# Side-chain replacements in a nanobody modelled against RfaH

The nanobody covered a largely hydrophobic surface of RfaH, a transcription antitermination protein from Gammaproteobacteria. Loops, strands and a helix formed this patch, with charged residues among them.

Target sequence: MSTGQASWYLIHAKPRQEALADENLRRQGYETYLPLIRVWRRRQGRNVEVIEPMFPRYLFIRLTESVDDFGPIRSTYGVSNLVRFGQDPARVPDDLIAAIRAHEDEQGIHPHPEPQLKRGDRVRLLAGPMAGYEAIFQARSGQERVLLLIEIAGKLARMKVSAHHIERA

Starting nanobody: DVQLVESGGGLVQPGGSLRLSCAASESIANILILAWYRQGPGEQRELVAVIFSIGYTIYADSVKGRFTISRDNAKNMVYLLMSNLRPEDTAVYYCNRLDEGPWGQGTQVTVSS

Co-folded model of the target and the binder:
Amino acid sequence: MSTGQASWYLIHAKPRQEALADENLRRQGYETYLPLIRVWRRRQGRNVEVIEPMFPRYLFIRLTESVDDFGPIRSTYGVSNLVRFGQDPARVPDDLIAAIRAHEDEQGIHPHPEPQLKRGDRVRLLAGPMAGYEAIFQARSGQERVLLLIEIAGKLARMKVSAHHIERA
Amino acid sequence: DVQLVESGGGLVQPGGSLRLSCAASESIANILILAWYRQGPGEQRELVAVIFSIGYTIYADSVKGRFTISRDNAKNMVYLLMSNLRPEDTAVYYCNRLDEGPWGQGTQVTVSS
């Protein structure tokens, strides 16, 4: 009998209460994982980078069925339910959790998603001294940088910027 | 509000195959979790398969090995390839964002001899 192995499961959180659910589950002694992602939002005419749940309304919890009490989970503030296939809690493969974590930055947060771009596509800069300017995508320069052409005072200039600081125009 | 429209259902013999399709009214590229559900006669709607935007899939034990969920972001389509169908797979099948409404009309799958 081998029943001591923990698995990941999927929690359905109440809208905009993912962090509350995560905090309250951890306070109860559960091991959880709430993947977070950087996104750009327009607020009062400005582009602001915010951190939000990567999967809105969802987070992960690690449980051992023969040991952990699943009962308190659904009554935890911020939690709607444990996701199920019929009667059975939906088990999440360890490989999925590892794949999600693999793309986190040094602060444990997923960077802003990069658009798929081709040479010649128009982009808009989201941050830096040239924020709001449009530019032409030229190439990727490594894993995190892109090369752009931008027109300044009638002249074209090349610049390298973070791939996470542009959006398709 | 994204609309998801199911199609591809029909009558099939036990052991047969069907491919269900789900067409989205908007881009699905930014939809991180998509799923197929089914509801048999007099039963509650149940989750059958889930696909994450990074390509990972999760299945109900009852369909594991027989069903394959996939997504094509370029065509704004979600698919469910069903093989080795059994009478207990008879249901109306729905696609949706995991546990989010609104629901479409679904597509009827009937497995009978």

All structures and effects came from computational prediction, and none was confirmed experimentally. Each design was made from, and compared with, the best so far, called the template. Replacements were always in the nanobody, and numbering ran sequentially along each chain rather than by an antibody scheme.

## F52L and I58Y

In CDR2, F52 lay against target F55 and L96, and I58 against target F85, V92 and P93. Replacing both was predicted to impair binding. No reliable pose emerged; a smaller residue at 52 or a bulkier one at 58 may have spoiled the hydrophobic fit.

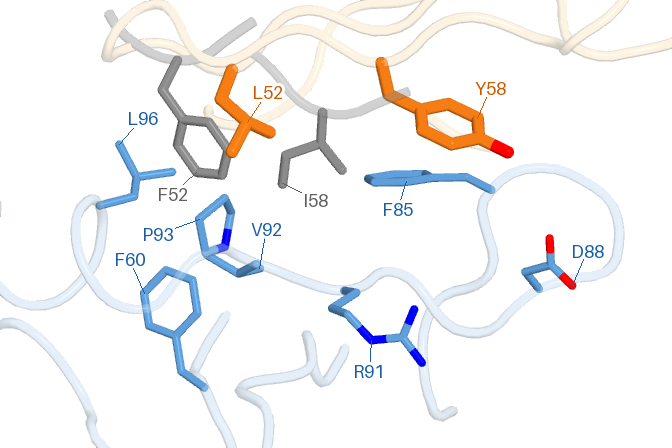
F52L and I58Y are shown with target F60, F85 and L96, with old side chains gray, new ones orange and target residues blue. Each close-up shows one of several predicted models, with close polar atoms joined by dashes; only those that persist from model to model count as bonds in the text.

## I54D and Y56V

CDR2 residue I54 touched target L96, while Y56 rested on helix residues D95, L96 and A99 and hydrogen-bonded to the D95 backbone. The design scored below the template. Its placement was uncertain, but aspartate plausibly suited the leucine poorly, and valine offered less reach.

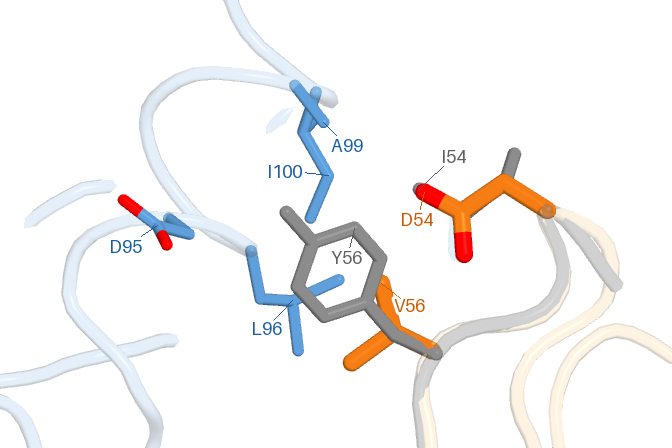
I54D and Y56V are overlaid on the template pose near target D95 and L96.

## I33Y and Y56W

I33, in CDR1, contacted target F55 and Y58, and Y56 covered the helix. Enlarging both was predicted to be damaging. The model could not settle on a pose, and either ring might have caused crowding.

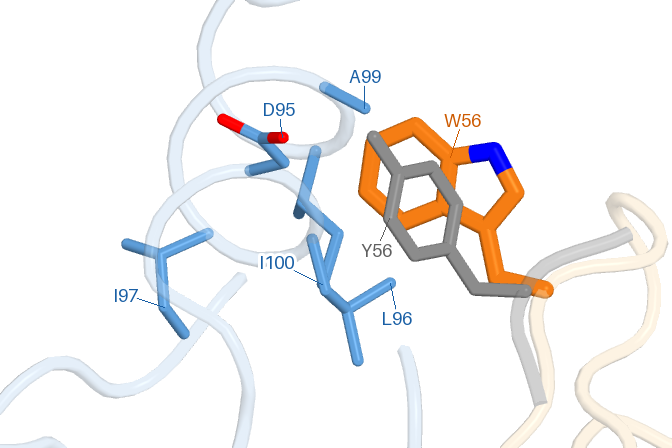
Y56W is set on the template pose beside target D95, L96 and A99.

## L32Y, F52D and Y56S

CDR1 residue L32 met target M54 and F55, while F52 and Y56 both reached target L96. The modelled interface deteriorated. No dependable contacts could be read, although exchanging the CDR2 rings for small polar groups probably sacrificed hydrophobic packing.

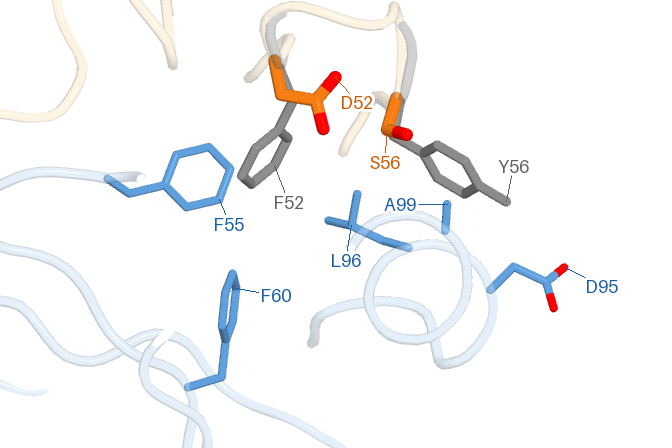
F52D and Y56S are superposed on the template near target F55 and L96.

## L32Y, I33S and E100V

L32 and I33 shared target F55, and E100, in CDR3, formed a salt bridge with target R57. This combination was predicted to weaken binding. It docked ambiguously, perhaps because serine supplied little nonpolar surface and valine could not pair with arginine.

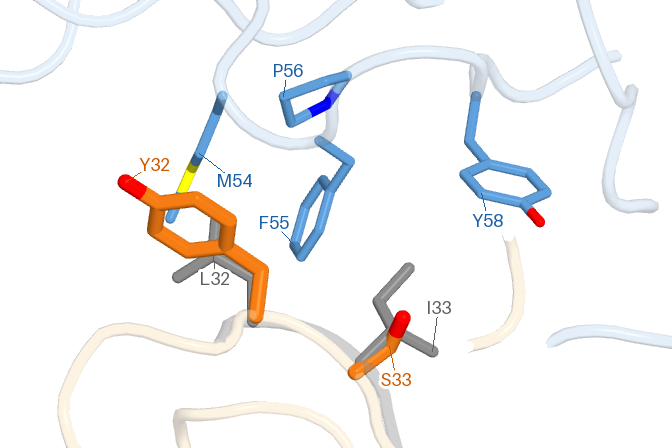
L32Y and I33S appear on the template pose with target M54, F55 and Y58.

## I33L, Y56F and D99S

I33 adjoined target F55 and Y58, Y56 hydrogen-bonded to the helix, and D99, in CDR3, touched target H12. The replacements were predicted to be tolerated, scoring about level with the template, which was retained. L33 and F56 kept their predecessors' packing partners, and S99 only grazed target Y58. The lost hydrogen bond and H12 contact therefore appeared dispensable.

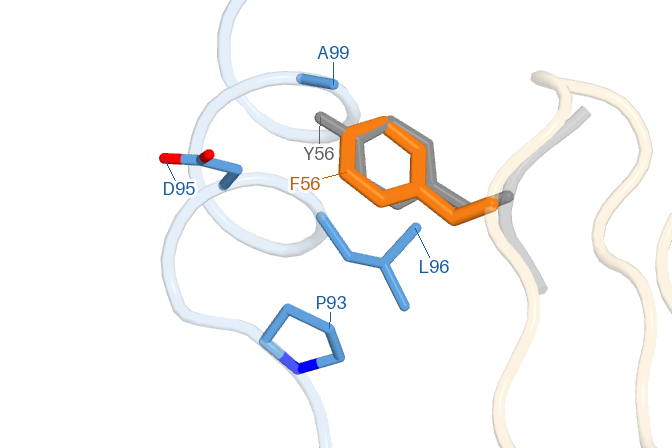
Y56F is shown with target D95, L96 and A99.

## I33F, I58D and D99I

I33 bordered target F55 and Y58, I58 sat on target F85, V92 and P93, and D99 met target H12. Predicted binding declined, and no credible pose was found. Placing a charge on the nonpolar patch under position 58 was one possible cause.

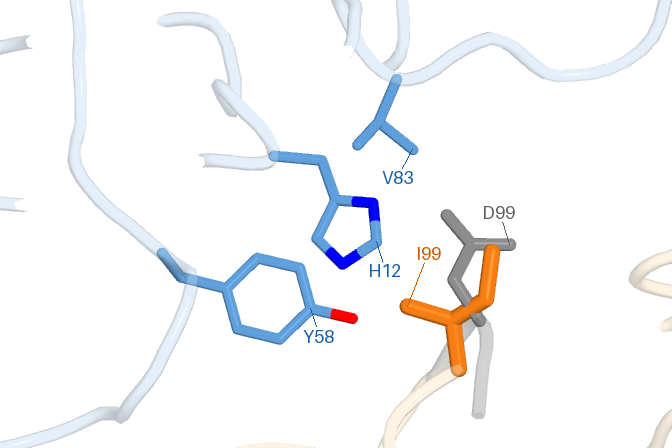
D99I is shown with target H12, Y58 and V83.

## Y59N, D99G and E100Y

Y59, in CDR2, brushed target F85, while D99 and E100 engaged target H12 and R57, respectively. The design scored below the template. Its orientation was unresolved; losing the salt bridge or loosening CDR3 with glycine could have contributed.

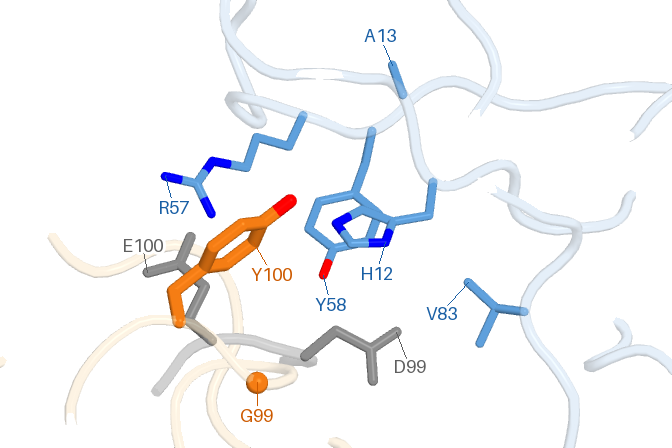
D99G and E100Y are placed on the template pose near target H12 and R57.

## L32Y and Y56W

L32 lay on target M54 and F55, and Y56 on target D95, L96 and A99. The modelled interface improved greatly, making this design the template. Y32 contacted target F55 and P56, W56 kept the helix contacts without the hydrogen bond, and nanobody I54 gained target F55 and I100. Larger rings probably covered the hydrophobic surface better. Both replacements had appeared in poorer designs, suggesting that their companions there were responsible.

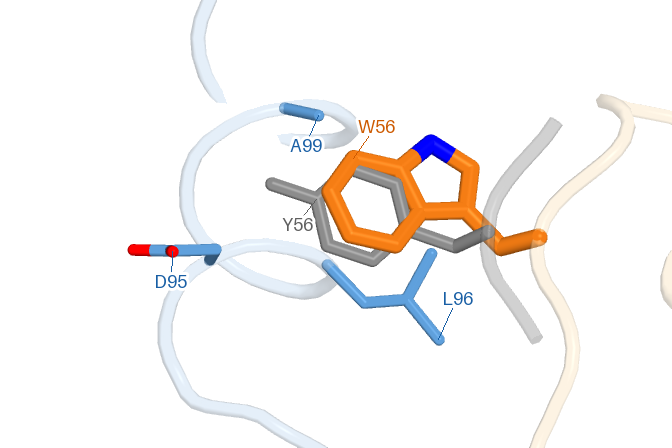
Y56W is drawn against target D95, L96 and A99.

## I54L, W56Y and L98Y

I54 touched target F55, L96 and I100, and W56 covered the helix. L98, in CDR3, met target Y58 and V83, with a backbone hydrogen bond to Y58. The set was predicted to be advantageous and was carried forward.

Y56 regained its hydrogen bond, Y98 lay along target P56, R57 and Y58 without the backbone bond, and L54 merely skimmed target A99 and H103. Y32 exchanged target P56 for I37 and M54, F52 gained target L10, and nanobody V50 drew away from target F85. The benefit may have reflected this broad repacking.

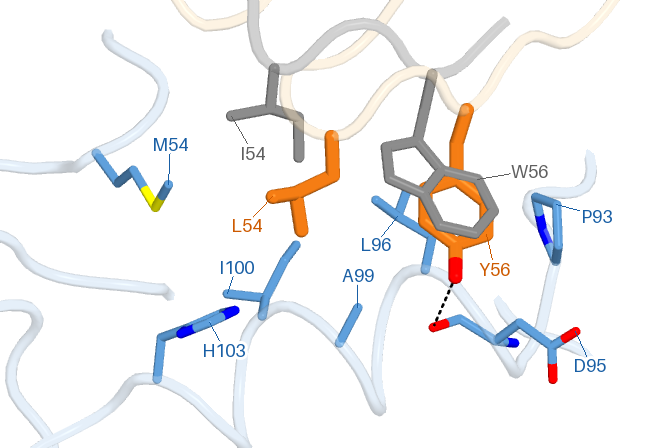
I54L and W56Y are shown with target D95, L96, A99 and H103.

## Y32S and F52R

Y32 covered target I37, M54 and F55, while F52 nestled among target L10, F55, F60, V92 and L96. The change was predicted to be severely damaging. No trustworthy pose remained, consistent with losing a ring at 32 and forcing a charge into a hydrophobic pocket.

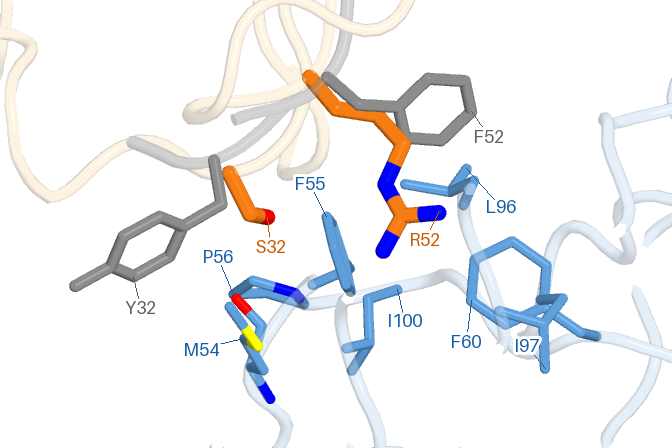
Y32S and F52R are overlaid on the template near target F55, F60 and L96.

## V50L and F52L

V50, in CDR2, scarcely reached target F85, whereas F52 filled the pocket beside target F55 and F60. The design scored far below the template and lacked a convincing pose. Both replacements were nonpolar, so hydrophobicity alone seemed insufficient without the right shape.

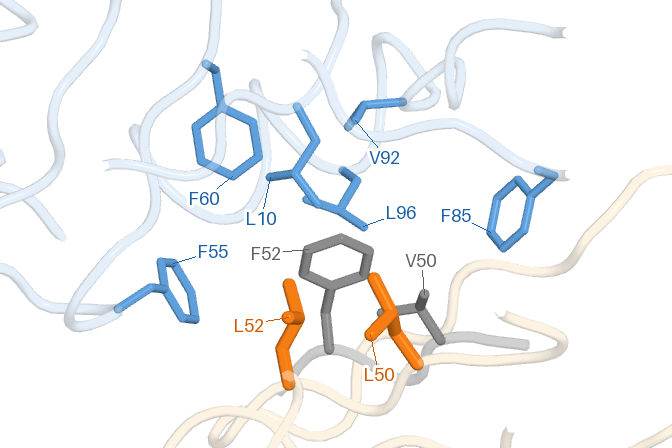
V50L and F52L are shown with target F55, F60 and F85.

## Y56R and D99Q

Y56 packed against the helix and bonded to the target D95 backbone, and D99 touched target H12. The modelled interface deteriorated sharply, leaving the pose undetermined. Despite the nearby aspartate, flexible arginine may have substituted poorly for a flat ring.

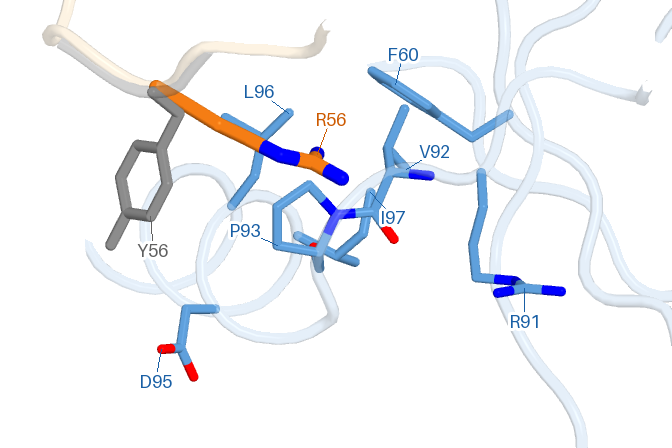
Y56R is laid onto the template pose near target D95 and L96.

## N30F, S53Y and Y59R

All three positions made only glancing contact: N30 (CDR1) with target P113, S53 (CDR2) with target M54, F55 and L96, and Y59 with target F85. The replacements were predicted to improve binding, and the design became the template. F30 packed against target P113 and Y53 against target M54 and F55, while R59 stayed peripheral and F52 lost target L10. The new rings probably extended nonpolar coverage, though neither was tested alone.

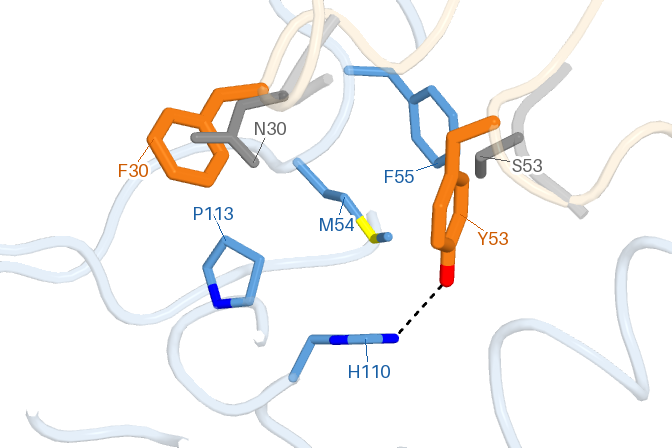
N30F and S53Y are shown with target M54, F55 and P113.

## F30Q, F52L and L54V

F30 rested on target P113, F52 contacted target F55, F60 and L96, and L54 grazed target A99. Predicted binding was greatly impaired, with no well-defined pose. Every design lacking F52 had scored lower, suggesting that its ring mattered, although other replacements always accompanied its loss.

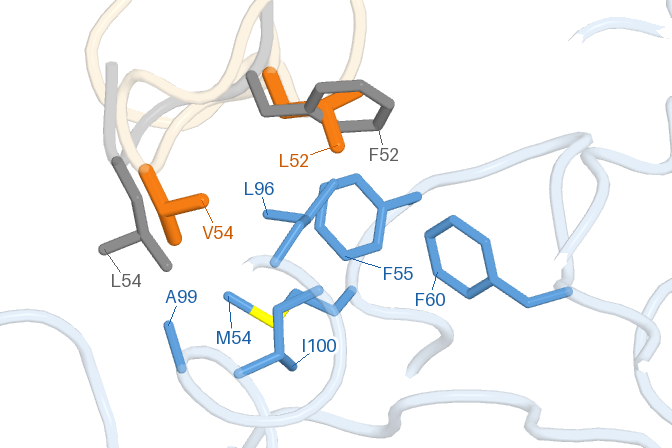
F52L and L54V are superposed on the template near target F55, L96 and A99.

## Y32H and Y56N

Y32 spanned target I37, M54 and F55, and Y56 lay across target D95, L96 and A99. This pair scored far below the template. H32 gained a hydrogen bond to the target M54 backbone but lost I37, and N56 retained only target L96. The new bond apparently could not offset the reduced packing.

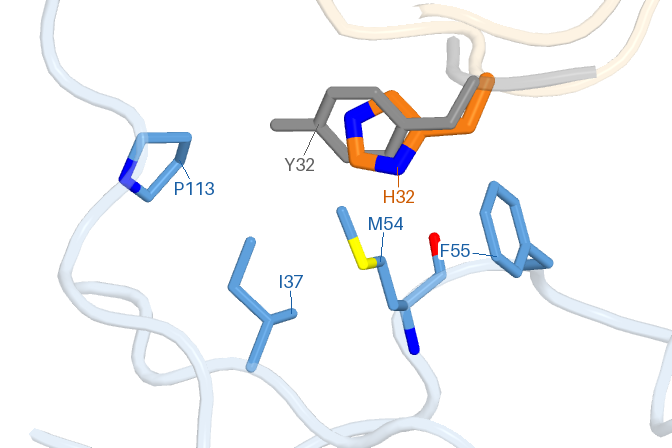
Y32H is shown with target I37, M54 and F55.

## The best design and the target's preferences

The best design combined N30F, L32Y, S53Y, I54L, Y59R and L98Y, with tyrosine restored at 56. It scored far above the starting nanobody, and its interface was predicted with confidence.

Final nanobody: DVQLVESGGGLVQPGGSLRLSCAASESIAFIYILAWYRQGPGEQRELVAVIFYLGYTIRADSVKGRFTISRDNAKNMVYLLMSNLRPEDTAVYYCNRYDEGPWGQGTQVTVSS

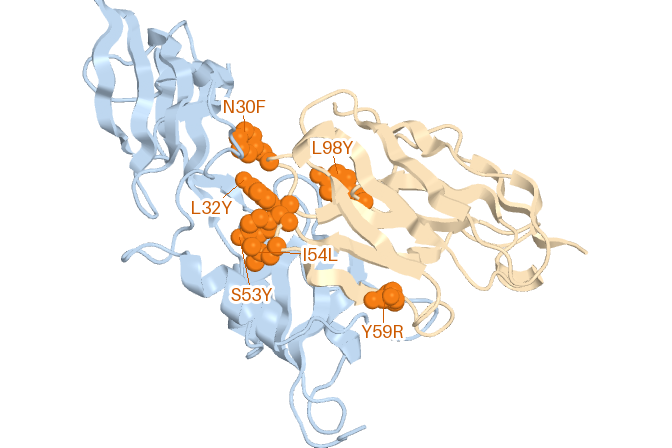
The final complex is shown with the target pale blue, the nanobody pale orange and side chains differing from the start as orange spheres.

The predictions favored aromatic coverage of this surface: nanobody Y32 and Y53 over target M54 and F55, F52 among target F55, F60 and L96, F30 on target P113, and Y98 along target P56 and R57. Position 56 accommodated tyrosine, phenylalanine or tryptophan against the helix, so its ring appeared more important than its hydrogen bond.

Aliphatic residues suited position 33 (isoleucine or leucine) beside target F55 and Y58, and position 58 (isoleucine) over target F85, V92 and P93. Framework L47 and A60 also covered target F85, and E100 paired with target R57.

The predictions disfavored designs that removed the rings at 52 or 56, put small or more polar residues at 32, introduced charges against hydrophobic patches, or gave up the salt bridge. Because replacements were always combined, these preferences remained inferences.